The target was a DUF7147 domain-containing protein, or possibly one domain of it.

Target sequence: MKQTFIPLGTGLSDLFEFEQLMKYNHERVHCLLFLHTTLEAEPKTSCILIMHPAQDKFQAMYSIFECIKYPYHGQSKKYDMLKNWAHQYNIDIVEHEIKSKQHFYEDELYYQYLTGVLRLQRIIPPMY

Starting design, a 64-residue minibinder: MTPEELEKVFEVAYYLYEELEERGASPEKLQEFVDRFRDFFLEHPDDPPQIVIDFIYEAFEELA

The site centred on a helical surface of the target formed by L109, Q112, Y113, G116, V117 and L120. It was bordered by a stretch carrying K99, K101 and F104 and by a loop carrying R122 and M127. The binder faced it with helices 1 and 2. All structures and outcomes were computed, not measured: binding effects were predicted from the scores of modelled interfaces. Each round edited the best design so far, called the parent, and was compared with it. All edits were to the binder.

## Round 1

E43D/P45Y came out ahead in the prediction and became the parent. On helix 2, E43 had only grazed target L39, whereas the shorter D43 formed a salt bridge with target K101. In the following loop, Y45 lay against target F104, replacing the proline's contact with target H103. Either the charge pair or the aromatic contact could have supplied the gain.

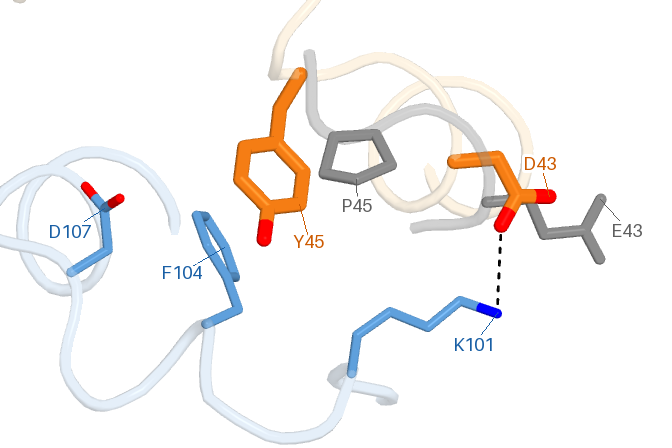
E43D/P45Y with the old binder laid onto the new pose, showing old side chains in gray, new ones in orange, and target K101, F104 and D107 in blue. The close-ups each come from a single predicted structure, whose polar contacts are dashed; the text counts only contacts that most of the models share.

## Round 2

P3K was inferior by the score and was dropped. At the start of helix 1, lysine kept proline's contact with target L109 and its backbone hydrogen bond to Q112, and added packing against E108 and Q112. These contacts did not explain the decline; proline may have better suited the first turn of the helix.

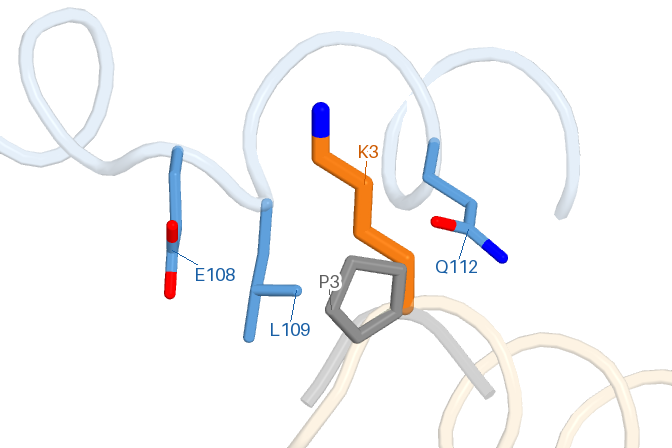
P3K beside target E108, L109 and Q112.

## Round 3

E7T was expected to reduce affinity and was not kept. On helix 1, threonine hydrogen-bonded to target Q112, which the glutamate had hardly reached. However, binder R38 lost its packing against target K99, and binder D43 its salt bridge with K101, possibly outweighing the new bond.

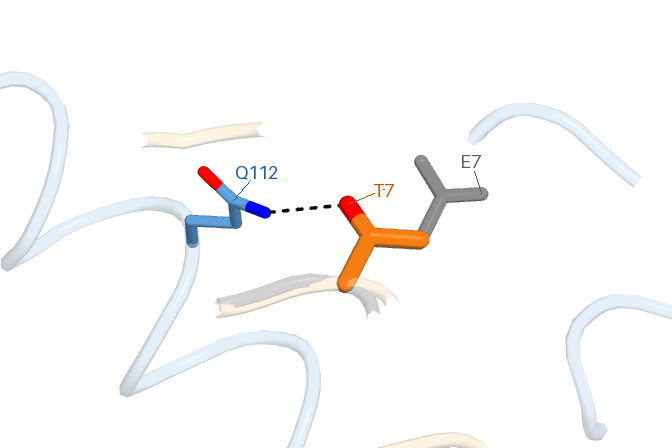
E7T beside target Q112.

## Round 4

Y14N was superior by the score and was carried forward. The tyrosine on helix 1 had rested against target R119 and L120; the small, polar asparagine instead hydrogen-bonded to target R122. Binder V34 gained contact with target L120, while binder E21 lost its salt bridge to R122. Removing the bulky ring may have improved the fit around L120.

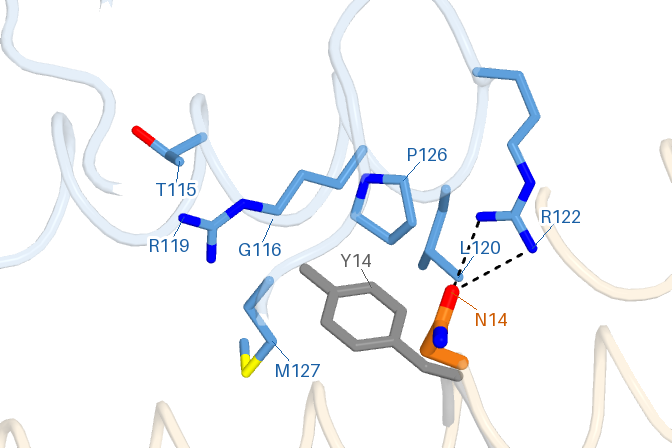
Y14N with nearby target residues, including R119, L120 and R122.

## Round 5

P3L/E7D came out far behind in the prediction, leaving the parent unchanged. Leucine added packing against target E108 and Q112, and position 7 exchanged contact with target M127 for a hydrogen bond to Q112. Binder F41 lost contact with target F104, but the contacts gave no clear reason for so large a decline.

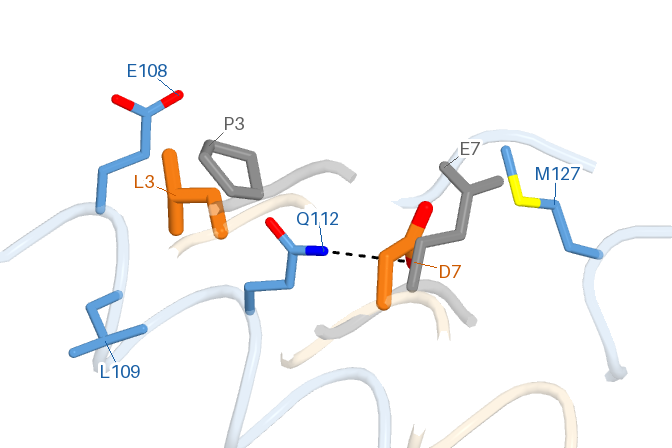
P3L/E7D with target E108, L109, Q112 and M127.

## Round 6

L6N/D39E was far inferior by the score and was discarded. The variant could not be placed reliably on the target. In the parent, L6 on helix 1 lay against target L109 and Q112, and D39 on helix 2 formed a salt bridge with target K99. Making the leucine polar was a plausible cause, though the edits were not separated.

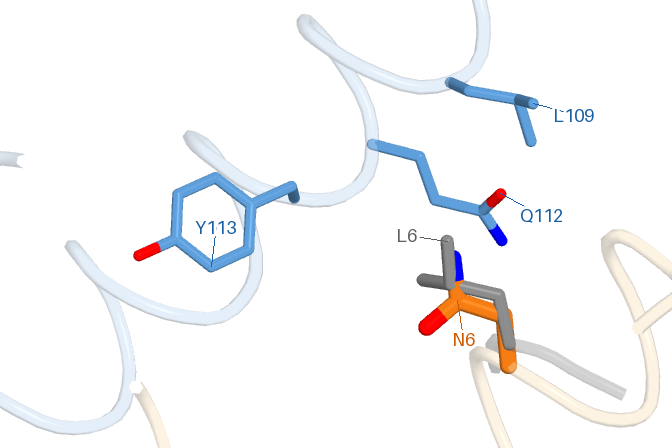
L6N with target L109, Q112 and Y113.

## Round 7

F10E/L42G was expected to reduce affinity sharply and was rejected. Again, the binding geometry was uncertain. F10 on helix 1 had covered target Y113, G116 and V117, and L42 on helix 2 had met target K99, F104 and Y113. A charge on that largely nonpolar surface, the removal of a packing side chain, or both probably disrupted the interface.

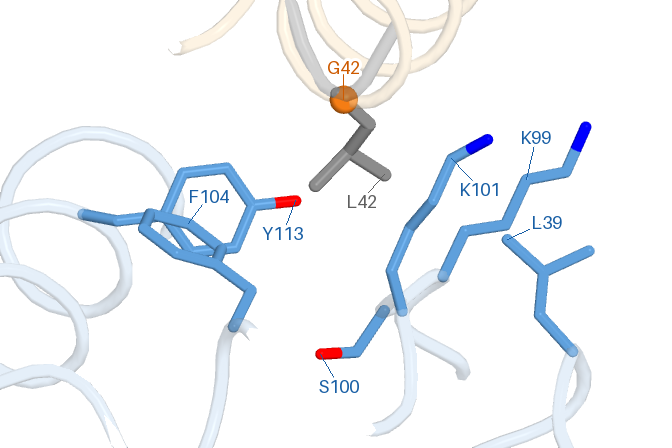
L42G laid onto the parent's pose, with target L39, K99, S100, K101, F104 and Y113.

## Round 8

R38Q came out far ahead in the prediction and became the parent. The arginine on helix 2 had held a positive charge close to target K99. Neutral glutamine hydrogen-bonded to the K99 backbone and to target Y113, and packed against both residues and V117. The gain probably combined relief of repulsion with a well-placed amide, a group that can both donate and accept hydrogen bonds.

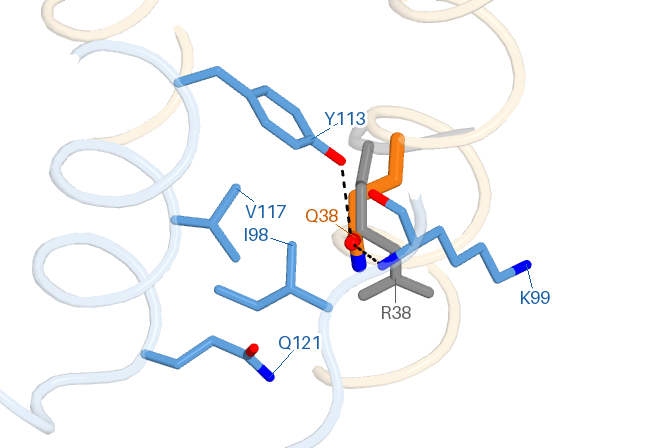
R38Q among target I98, K99, Y113, V117 and Q121.

## Round 9

D35E/F41H, both on helix 2, was far inferior by the score and was dropped. E35 lost the aspartate's contact with target K99, and the smaller, more polar H41 retained target Y113 but not F104. Binder Q38 also lost its packing and hydrogen bond with K99. Either edit could have loosened this part of the interface.

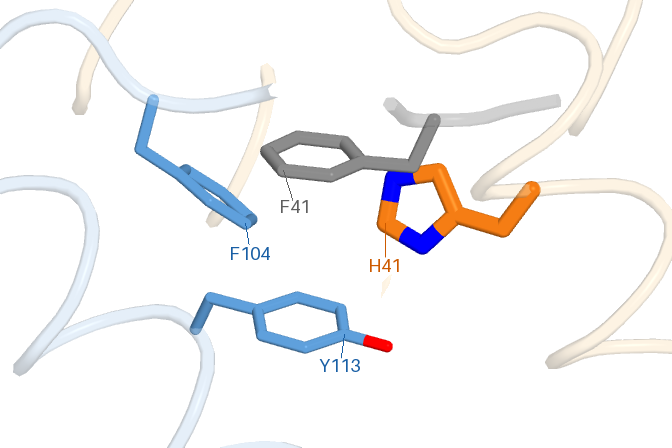
F41H beside target F104 and Y113.

## Round 10

L6A/F41L came out behind in the prediction and was not kept. Alanine scarcely reached target L109 and Q112, and L41 contacted target Y113 but, unlike phenylalanine, not F104. Both edits shrank hydrophobic side chains, so thinner packing was a likely explanation.

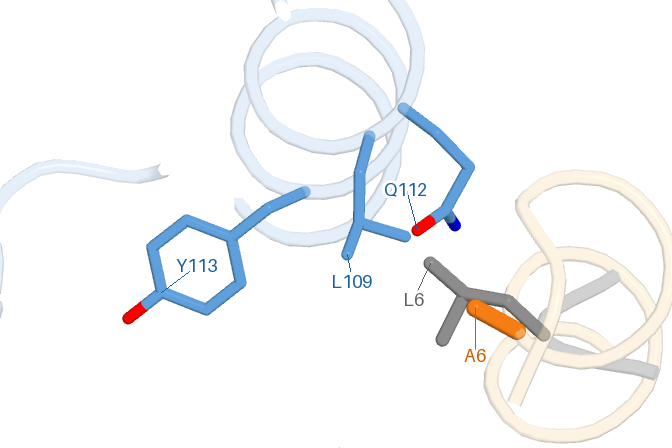
L6A with target L109, Q112 and Y113.

## Round 11

A13F was about level by the score, and the parent was retained. Alanine and phenylalanine at this helix 1 position both contacted target L120. Binder M1 and Y45 gained contact with target L109, while hydrogen bonds to target Q112 and Q121 disappeared, changes that may have offset one another.

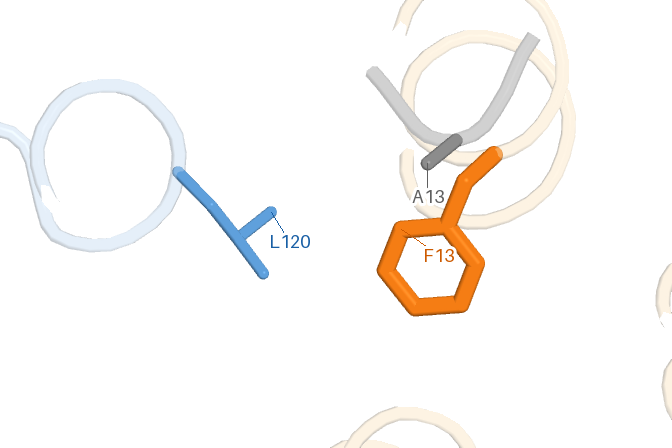
A13F beside target L120.

## Round 12

E7R/F41L was expected to reduce affinity and was discarded. Arginine lay against target Q112, whereas glutamate had met M127, and L41 again failed to reach target F104. The recurrence suggested a cost to removing the phenyl ring, although F41L was not tested alone.

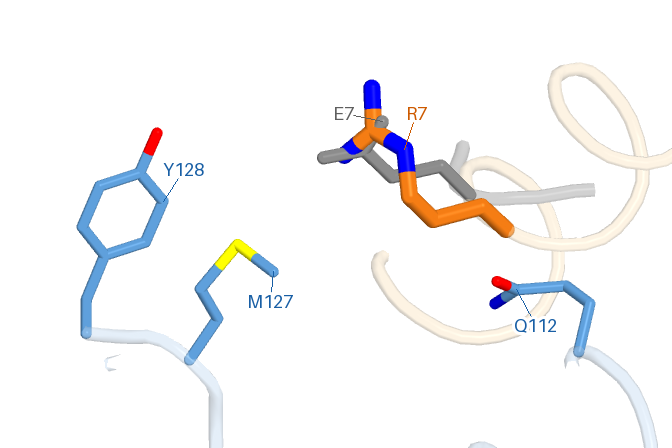
E7R with target Q112, M127 and Y128.

## Round 13

D35S left predicted affinity about unchanged and was not adopted. Serine replaced the aspartate's packing against target K99 with a hydrogen bond to it. A negative charge therefore seemed unnecessary at this position.

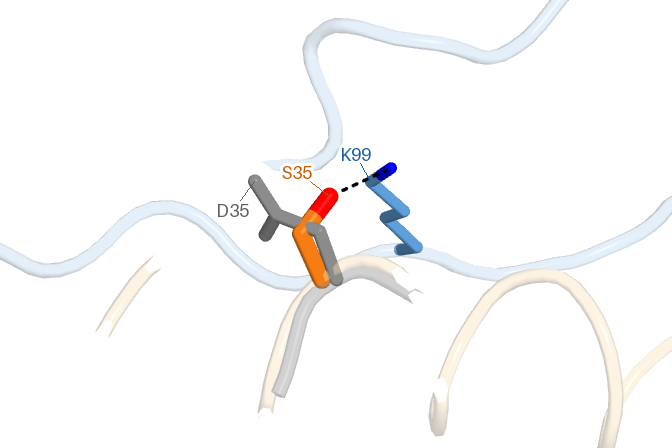
D35S beside target K99.

## Round 14

E7D came out about even in the prediction, so the parent stood. As in round 5, the shorter acid traded contact with target M127 for a hydrogen bond to Q112. Its neutrality here pointed to P3L as the likelier source of that earlier decline, although the parents differed.

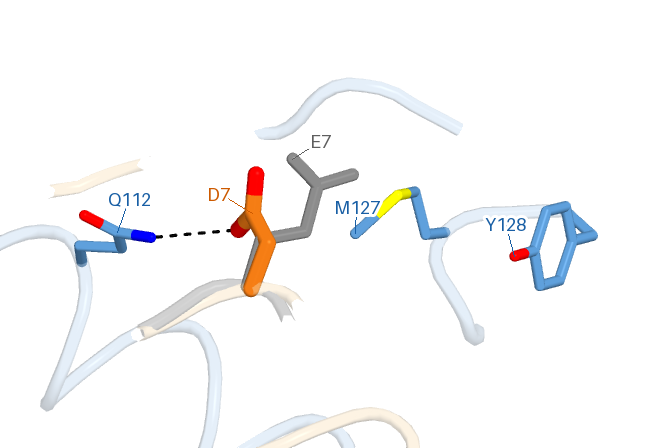
E7D with target Q112, M127 and Y128.

## Round 15

T2M/L6Y was far inferior by the score and was rejected. Just before helix 1, M2 lost the threonine's marginal contact with target L109, while Y6 still met target L109 and Q112. Binder Q31 lost a hydrogen bond to target Q121. These modest changes left the size of the decline unexplained; a poorly fitting ring or loss of a helix-capping threonine was possible.

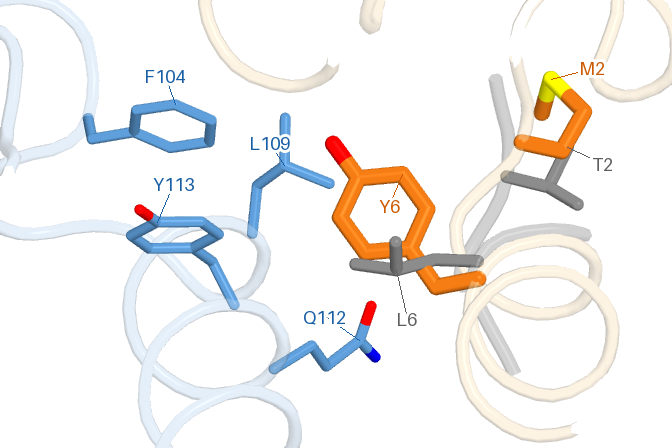
T2M/L6Y with target F104, L109, Q112 and Y113.

## Round 16

F10W/F41Y came out behind in the prediction and was dropped. Both larger aromatics kept their target partners: Y113, G116 and V117 for W10, and F104 and Y113 for Y41. However, binder P3 and L6 lost contact with target L109, and binder A13 with L120, suggesting that the added bulk disturbed the seating of helix 1.

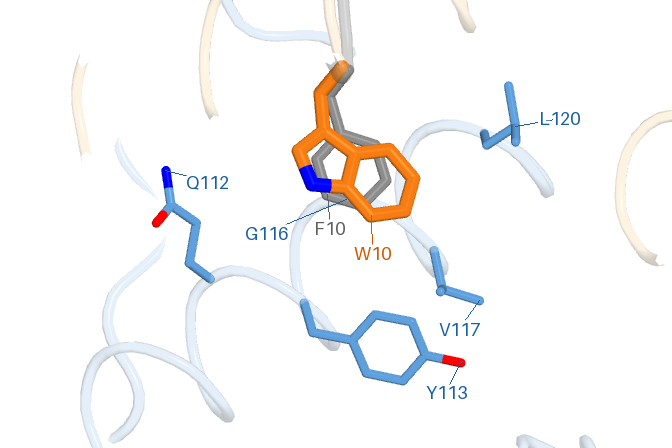
F10W with target Q112, Y113, G116, V117 and L120.

## Round 17

E7G/Y45F was inferior by the score and was not kept. Glycine gave up contact with target M127, while F45 kept target F104 but exchanged D107 for L109. Binder Q38 lost its bond to the target K99 backbone, and binder F41 its contact with F104. These losses, or glycine's tendency to destabilize helices, may have contributed.

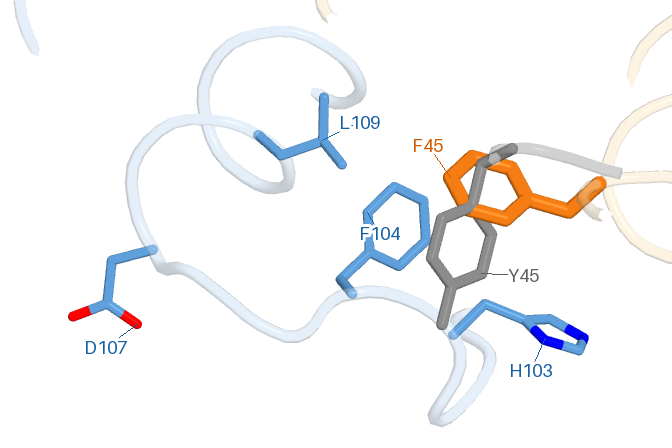
Y45F with target H103, F104, D107 and L109.

## Round 18

A13L/D39V was expected to enhance affinity and became the parent. Leucine offered target L120 a larger nonpolar partner, and valine still packed against target K99 despite giving up the salt bridge. Binder M1 and Y45 gained contact with target L109, and binder L6 with Y113. Better hydrophobic packing was plausible, but the same added contacts had accompanied the neutral A13F, and neither edit could be credited alone.

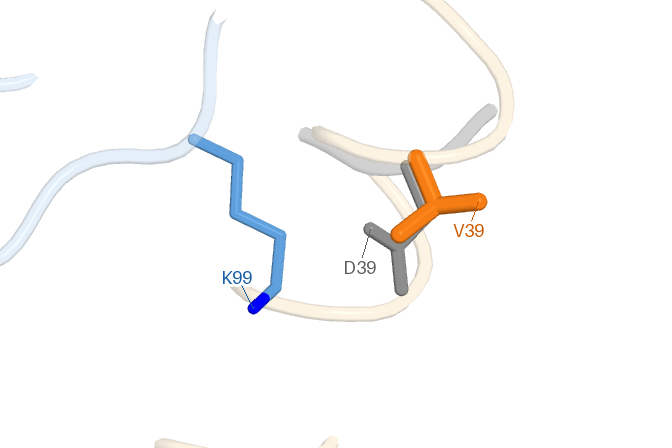
D39V beside target K99.

## Round 19

Y17L/F41Y came out far behind in the prediction and was discarded. The binder shifted on the target: L17 on helix 1 lost the tyrosine's contact with target L120, and Y41 no longer held target F104 or Y113. Because Y41 had kept those partners in round 16, its hydroxyl alone seemed insufficient to explain the shift.

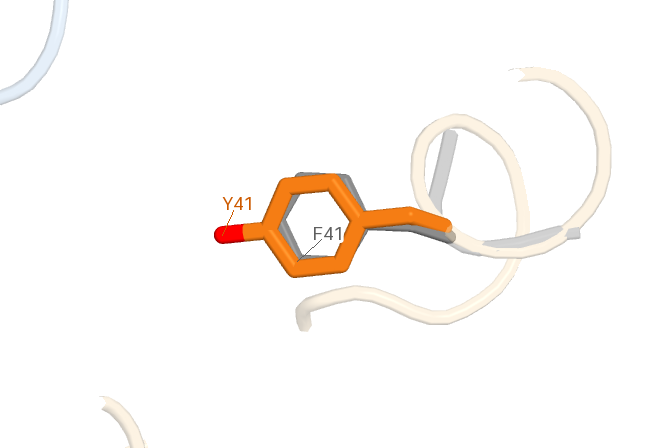
F41Y with the old binder laid onto the new pose and no target residue close enough to be drawn.

## The final design

The best design came from round 18 and carried A13L/Y14N/R38Q/D39V/E43D/P45Y. It was far superior to the starting design by the score, and its interface was predicted with confidence.

Final sequence: MTPEELEKVFEVLNYLYEELEERGASPEKLQEFVDRFQVFFLDHYDDPPQIVIDFIYEAFEELA

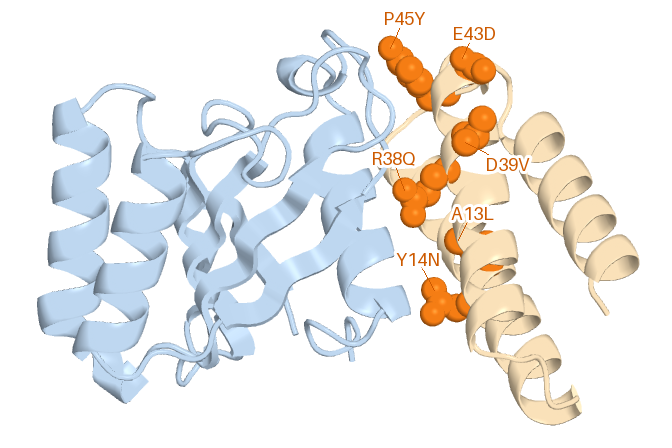
The final complex, with the target in pale blue, the binder in pale orange, and side chains that differ from the start as orange spheres.

The predictions favored a hydrophobic binder face along the target helix: L6 against target L109 and Y113, F10 over Y113, G116 and V117, and L13, Y17 and V34 around L120. Binder F41, L42 and Y45 extended this packing to target F104. The clearest single gain came from a neutral amide at binder position 38, hydrogen-bonded to target Y113 and the K99 backbone. Asparagine was preferred to tyrosine at position 14, and the acidic binder residues E21 and D43 paired with target R122 and K101 at the edges. Target K99 did not appear to need a salt bridge.

The predictions disfavored a positive charge at binder position 38 and the tested replacements of P3, and a hydrogen bond from position 7 to target Q112 brought no benefit. Every variant that altered binder L6, F10, Y17, F41 or L42 fell behind. Those edits always came in pairs, leaving individual costs uncertain, but the pattern favored preserving both the size and the hydrophobic character of these side chains.